Student: The target is a carph-isopro domain-containing protein from Paracoccus: MTYAHRIIQKFGGVRAAAAACRKAPSTVQGWKDRGSIPDAEKPLVLAAAIRNGIAISRDDFWPIDSTTSEDAA
The starting binder is a nanobody: EVKLVESGGGLVQPGGSLRLSCAASGSDISMFVMGWYRQTPGKQRDLVADIHIDGDTIYGDSVKGRFTISRDNTKNTVYLQMNSLKPEDTAVYYCYGIDSLVDHYWGQGTQVTVSS

A model of the two together, with the target as the first chain:
Amino acid sequence: MTYAHRIIQKFGGVRAAAAACRKAPSTVQGWKDRGSIPDAEKPLVLAAAIRNGIAISRDDFWPIDSTTSEDAA
Amino acid sequence: EVKLVESGGGLVQPGGSLRLSCAASGSDISMFVMGWYRQTPGKQRDLVADIHIDGDTIYGDSVKGRFTISRDNTKNTVYLQMNSLKPEDTAVYYCYGIDSLVDHYWGQGTQVTVSS
């Protein structure tokens, strides 16, 4: 499971993440399908997590298993 | 070492106005999400407002129409204009920022008290 997929699941799925981030569901589905969140969107995603009390931190965007997730792109 | 320092808090009567400032140092905030949260004793922090890189803003439901967030990237500063203040706006107001590395930062807080 990619870091983007894990983050989206923490929001409660694509629709929940899209609502929280104020993005179209298709945009968030694209993040899930690619397994990555654009660097310009990462601060906005963390801001949405903080607003909604979702336990997401910097480490979730720069995964501990960096040798596998980054290479999968 | 990003530092956020709030100022502009104080005591104000209901219906009054205050302008909070959050001066940032240690990094250029033009690429940060910046915002304000507030906390009353015994409660969790509530969103007041945040402002994104492209200037898009989000407000908490209880402050919409009364508060305005803005940023001046040339002064590395974020502002919160608070109008039509109510006693329920009494809280410690915290500035926060999220940088391009997805680290987040909080200021020390500034007290706003709205009392008749």
């Amino acid at each position: 499971m990619t870091y983007a997929h894990r983050i989206i699941q923490k929001f409660g799925g694509v629709r929940a993440a899209a609502a929280a981030c104020r993005k179209a569901p298709s945009t968030v589905q694209g993040w899930k399908d690619r397994g990555s969140i654009p660097d310009a969107e990462k601060p906005l995603v963390l801001a949405a997590a903080i607003r909604n009390g979702i336990a997401i931190s910097r480490d979730d965007f720069w995964p501990i298993d960096s040798t596998t997730s980054e290479d999968a792109a | 070492e990003v530092k956020l320092v709030e100022s502009g808090g104080g005591l104000v009567q209901p219906g009054g106005s205050l302008r909070l400032s959050c001066a940032a140092s240690g990094s250029d905030i033009s690429m940060f999400v910046m915002g304000w949260y507030r906390q009353t004793p015994g409660k969790q922090r509530d969103l007041v407002a945040d402002i994104h890189i492209d200037g898009d803003t989000i407000y908490g439901d209880s402050v919409k129409g009364r508060f305005t967030i803005s940023r001046d990237n040339t002064k590395n500063t974020v502002y919160l204009q608070m109008n039509s203040l109510k006693p329920e706006d009494t809280a410690v107001y915290y500035c926060y920022g999220i940088d391009s590395l997805v680290d987040h930062y909080w200021g020390q807080g500034t007290q706003v008290t709205v009392s008749s």
Where do they meet?

Tutor: At a mostly helical site, where the target's nonpolar Pro43, Leu44, Leu46, Ala47 and Ile50 are bordered by its positively charged Arg22, Lys42, Arg51 and Arg58. All structures and outcomes here are computed, not measured. Each mutant is built on the template, the best design so far.

Student: The binder's Phe32, in CDR1, has no steady target contact. How would F32R fare against the start?

Tutor: Likely far better, and it becomes the template. Arg32 and the binder's Val102 both gain contact with target Pro43, although Leu101 loses a backbone hydrogen bond to target Trp62. Arginine's long, flexible chain may reach where the ring cannot.

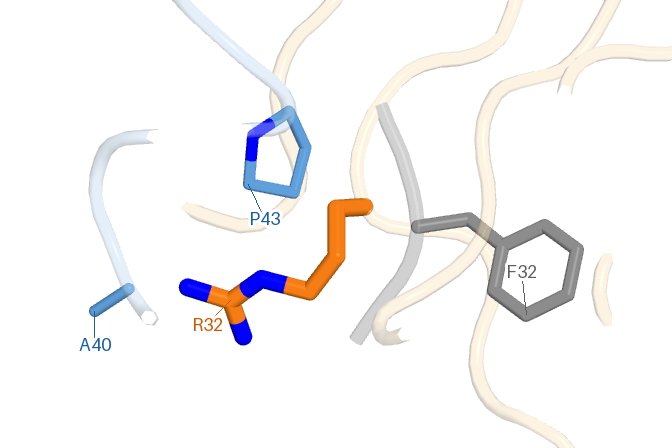
F32R beside target Ala40 and Pro43, with the old side chain gray, the new one orange and target residues blue. The close-ups each come from a single predicted structure, whose polar contacts are dashed; the text follows the consensus of the predictions, so the two can differ.

Student: Arg32 rests on target Pro43, and CDR2's Asp50 forms a salt bridge with target Arg51. True or false: R32L/D50Y would impair recognition?

Tutor: True, severely, by the prediction, so the template stays. No reliable pose emerges. Tyrosine cannot replace the salt bridge, but either substitution could be responsible.

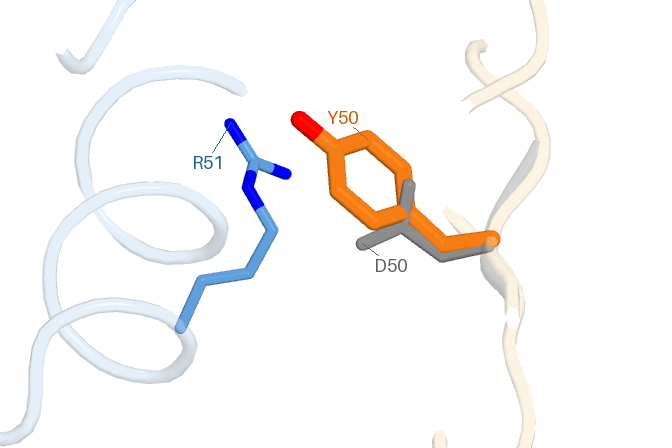
D50Y laid onto the template's pose, beside target Arg51.

Student: Arg32 touches target Pro43, and neighbouring Val33 touches target Pro43 and Ala47. Does R32M/V33M do anything to binding?

Tutor: Yes, predicted binding weakens greatly, and the pair is dropped. Met33 keeps valine's partners, but Met32 and the binder's Val102 lose target Pro43, which may account for some of the decline.

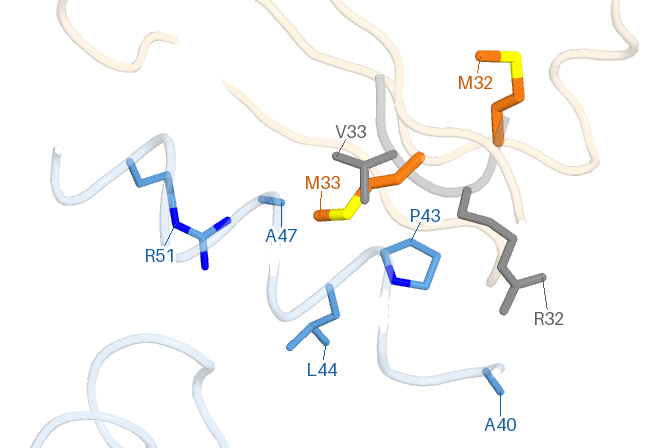
R32M/V33M with target Ala40, Pro43, Leu44, Ala47 and Arg51.

Student: His52 in CDR2 lies against target Leu44. What happens with H52N?

Tutor: Binding probably stays level, and the template keeps histidine. Asparagine also reaches Leu44, so that contact seems not to need a ring.

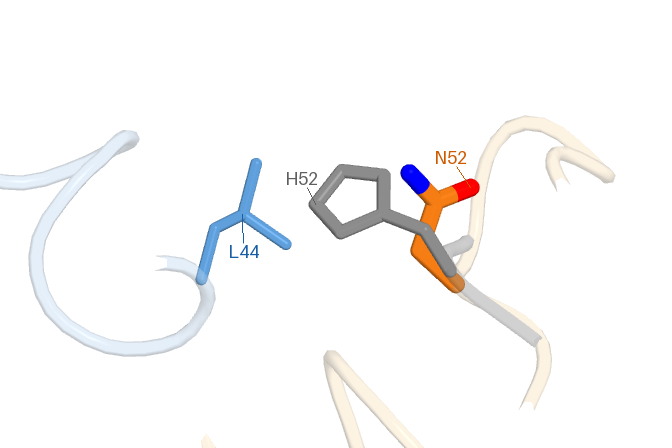
H52N beside target Leu44.

Student: If R32M, replacing the arginine on target Pro43, were the only difference, would binding remain the same?

Tutor: No, it is expected to decrease, so Arg32 stays. Methionine finds no stable partner, while the binder's Val102 loses target Pro43 and its His104 loses target Ile50. Length alone seems insufficient; arginine's polar tip may help seat the binder.

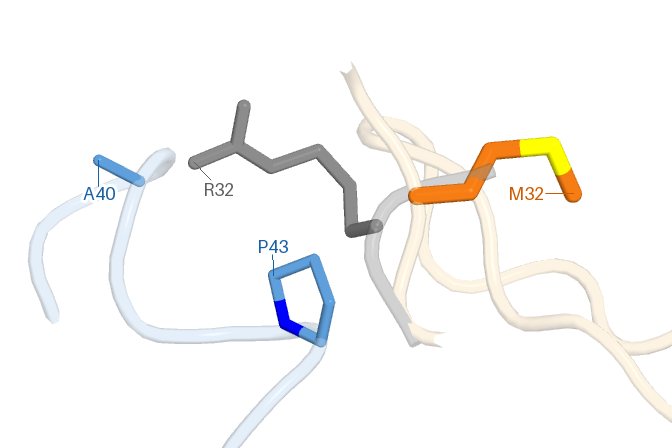
R32M beside target Ala40 and Pro43.

Student: Tyr96 in CDR3 only grazes target Ala47. How would Y96R compare with the template?

Tutor: Likely far worse, and it is discarded. There is no dependable pose to interpret, though a positive charge here may sit badly against a nonpolar patch edged with arginines.

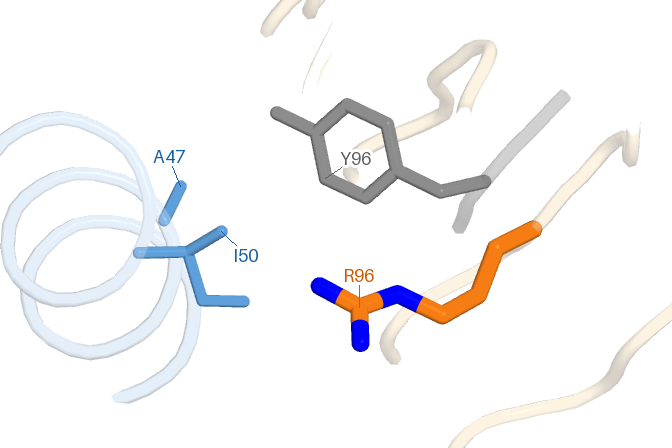
Y96R with target Ala47 and Ile50.

Student: In CDR3, Asp103 touches target Arg58 and pairs with its charge, while His104 contacts target Leu46 and Ile50. True or false: D103Y/H104V would impair recognition?

Tutor: False; predicted recognition improves, and both substitutions join the template. Tyr103 lies against Arg58 without the salt bridge, and Val104 keeps histidine's partners, though the binder's Trp106 loses target Ile50. Aromatic rings pack well against arginine, and valine suits nonpolar neighbours, so either could supply the gain.

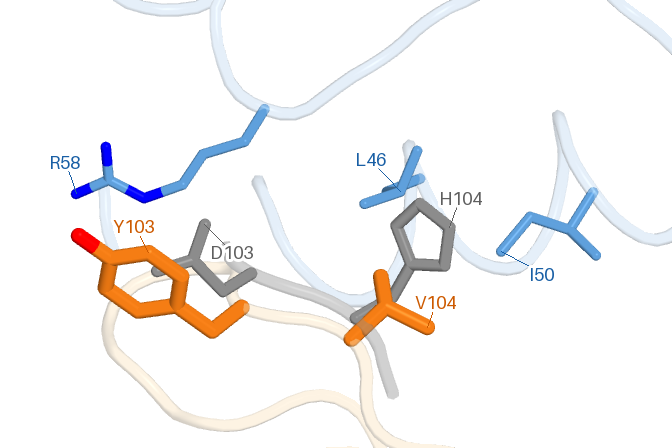
D103Y/H104V with target Leu46, Ile50 and Arg58.

Student: Leu101 in CDR3 now makes a backbone hydrogen bond to target Arg58, and Val102 nestles among target Lys42, Pro43, Leu46, Arg58, Phe61 and Trp62. Does L101D/V102A affect binding at all?

Tutor: Yes, modelled binding weakens, so neither is kept. Asp101 preserves the backbone bond, but Ala102 reaches only target Trp62. An underfilled pocket is the likely cause, though aspartate could contribute.

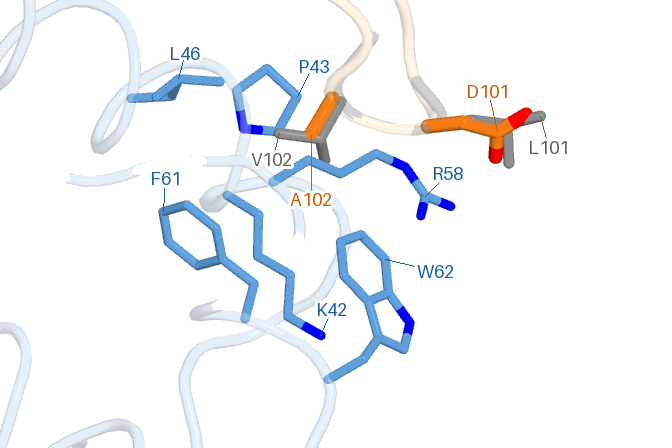
L101D/V102A with target Lys42, Pro43, Leu46, Arg58, Phe61 and Trp62.

Student: What happens when V102W replaces the valine in that same pocket?

Tutor: Binding probably deteriorates sharply, and valine stays. Trp102 reaches target Asp39 but loses target Leu46 and Phe61. The binder's His52 and Val104 also lose target Leu44 and Leu46 respectively, suggesting that the bulky ring shifts the wider interface.

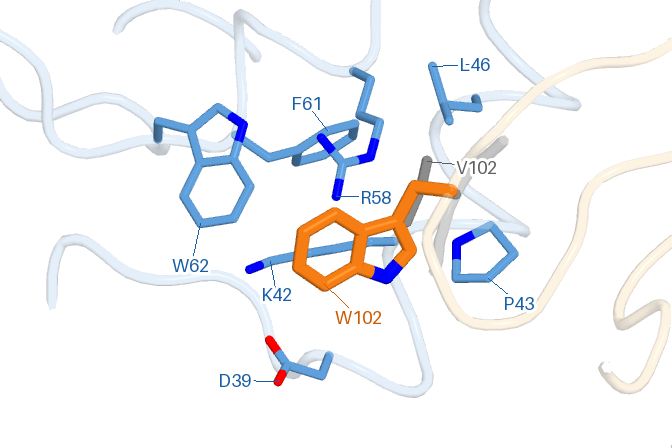
V102W with target Asp39, Lys42, Pro43, Leu46, Arg58, Phe61 and Trp62.

Student: Val33 now touches only target Ala47, and Leu101 has its backbone bond to target Arg58. With V33M/L101Q as the only difference, would binding be unchanged?

Tutor: No, it is predicted to increase, making this the template. Met33 spans target Pro43, Leu44 and Ala47, and Gln101 keeps the backbone bond. Broader nonpolar coverage may help, but V33M is also part of the much poorer R32M/V33M, and neither substitution is isolated here.

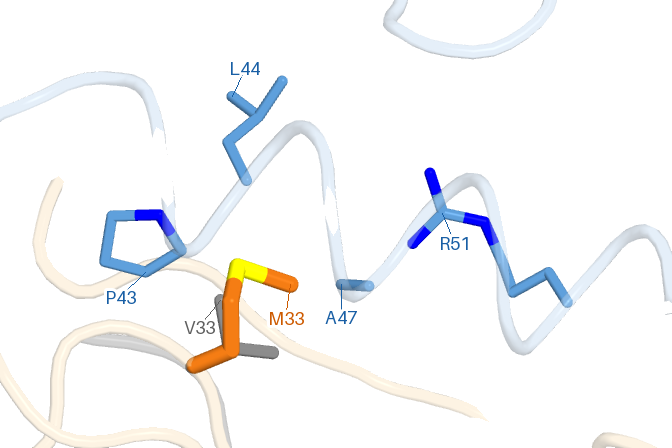
V33M with target Pro43, Leu44, Ala47 and Arg51.

Student: Tyr96 still just brushes target Ala47. How would a binder carrying Y96S fare?

Tutor: Likely on par with the template, which keeps tyrosine. Ser96 makes no lasting contact, while the binder's Asp50 and Trp106 gain packing against target Arg51 and Ile50 respectively. The ring seems dispensable, so Y96R probably suffers from the arginine it introduces.

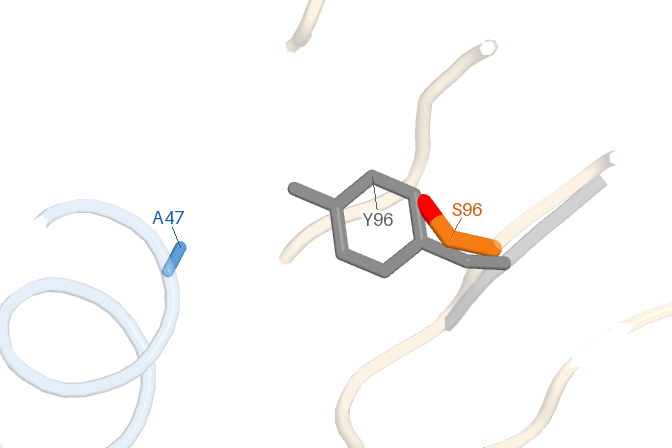
Y96S beside target Ala47.

Student: Asp50 has its salt bridge to target Arg51. True or false: D50T would impair recognition?

Tutor: True, the computed loss is large, and Asp50 stays. Thr50 has no steady partner, and the binder's Val104 loses target Ile50. This lone substitution points to the charge pair as an anchor that neutral threonine cannot provide.

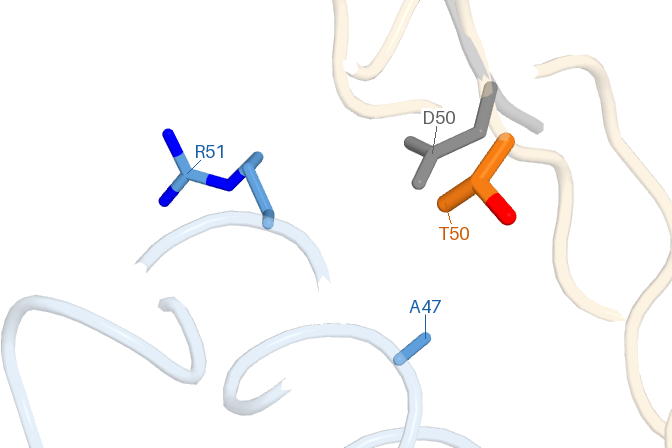
D50T with target Ala47 and Arg51.

Student: Ile98 in CDR3 sits on target Pro43, Leu46 and Ala47, and Val102 fills its pocket. Does I98L/V102T change anything?

Tutor: Yes, predicted binding is far weaker, and the template stands. The mutant has no trustworthy pose. Leucine branches differently and threonine brings a hydroxyl into largely nonpolar surroundings, so either might spoil the fit.

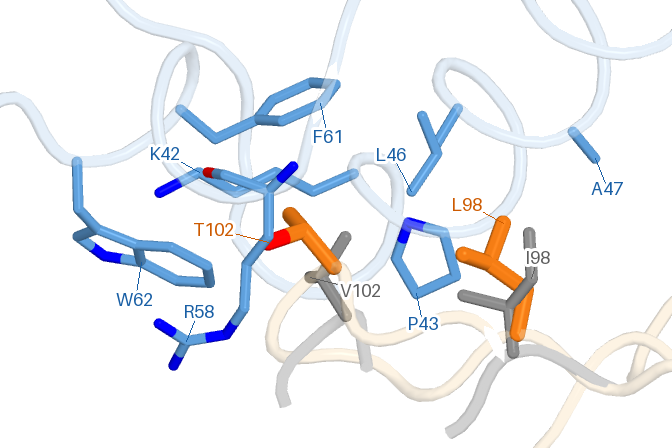
I98L/V102T laid onto the template's pose, with target Lys42, Pro43, Leu46, Ala47, Arg58, Phe61 and Trp62.

Student: Asp50 pairs with target Arg51, and Tyr103 leans on target Arg58. What happens with D50Y/Y103Q?

Tutor: Binding probably falls steeply, so both are dropped. The binder's placement is uncertain. The result fits a need for Asp50, although losing the ring of Tyr103 may add to it.

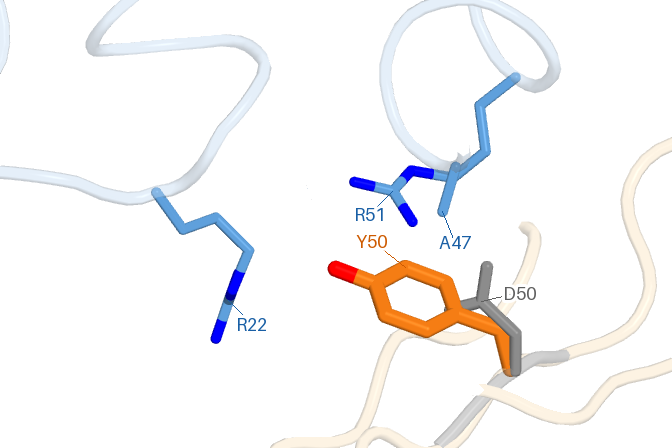
D50Y laid onto the template's pose, with target Arg22, Ala47 and Arg51.

Student: Ile98 covers target Pro43, Leu46 and Ala47, and Tyr103 meets target Arg58. Would binding stay the same with I98L/Y103R?

Tutor: No, a large decrease is expected, and neither is adopted. Leu98 loses target Pro43, Arg103 puts a positive charge near target Arg58, and the binder's Val102 loses that arginine. Repulsion and poorer packing may both contribute.

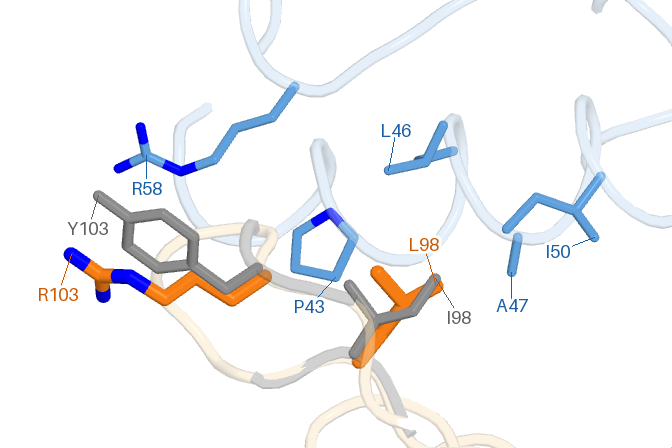
I98L/Y103R with target Pro43, Leu46, Ala47, Ile50 and Arg58.

Student: CDR2's Asp50 and Asp56 form salt bridges with target Arg51 and Arg22 respectively. How would D50N/D56Y fare?

Tutor: Likely far worse, leaving the template unchanged. No convincing pose appears. Removing both negative charges plausibly explains it, but the share due to Asp56 is unknown.

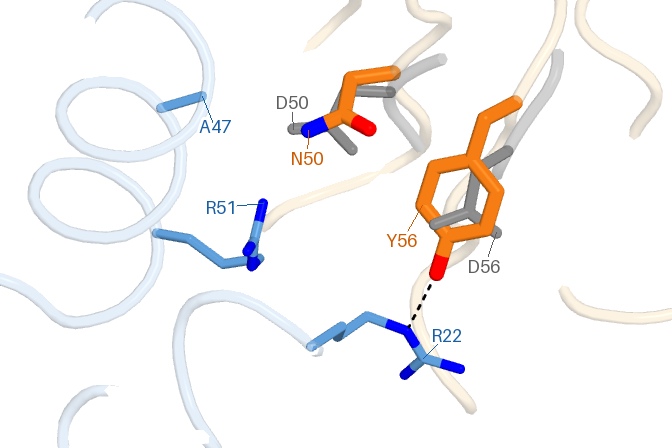
D50N/D56Y with target Arg22, Ala47 and Arg51.

Student: Which design comes out best overall?

Tutor: The one carrying F32R/V33M/L101Q/D103Y/H104V: EVKLVESGGGLVQPGGSLRLSCAASGSDISMRMMGWYRQTPGKQRDLVADIHIDGDTIYGDSVKGRFTISRDNTKNTVYLQMNSLKPEDTAVYYCYGIDSQVYVYWGQGTQVTVSS
It is predicted to bind far better than the start, with a confidently modelled interface. There, Arg32 also hydrogen-bonds to the backbone of target Ala40, which may explain its advantage over methionine.

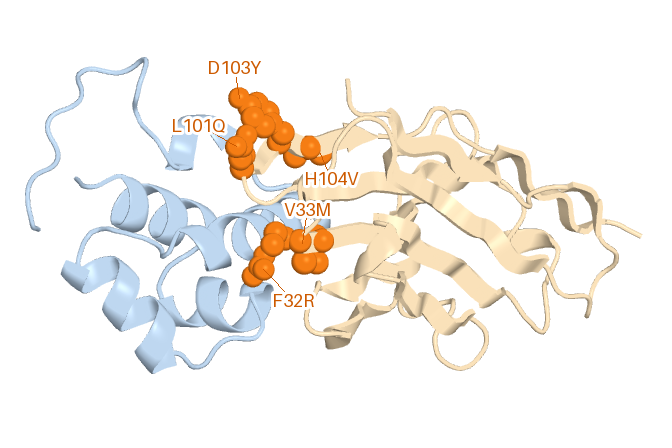
The final complex, with the target pale blue, the binder pale orange and side chains that differ from the start as orange spheres.

Student: So what does this target want from a binder?

Tutor: The predictions favor well-fitted nonpolar packing flanked by polar anchors. The clearest preferences in the binder are arginine at 32 against target Pro43, aspartate at 50 opposite target Arg51, and a compact valine at 102 in the pocket by target Leu46, Phe61 and Trp62.

With support only from paired substitutions, they also favor the binder's Met33, Ile98 and Val104 over the nonpolar patch, Tyr103 and Gln101 by target Arg58, and Asp56 facing target Arg22. Binder positions 52 and 96 tolerate asparagine and serine respectively. The predictions argue against neutralizing 50, making 102 much larger or probably smaller, and placing arginine at 96 or, less certainly, at 103.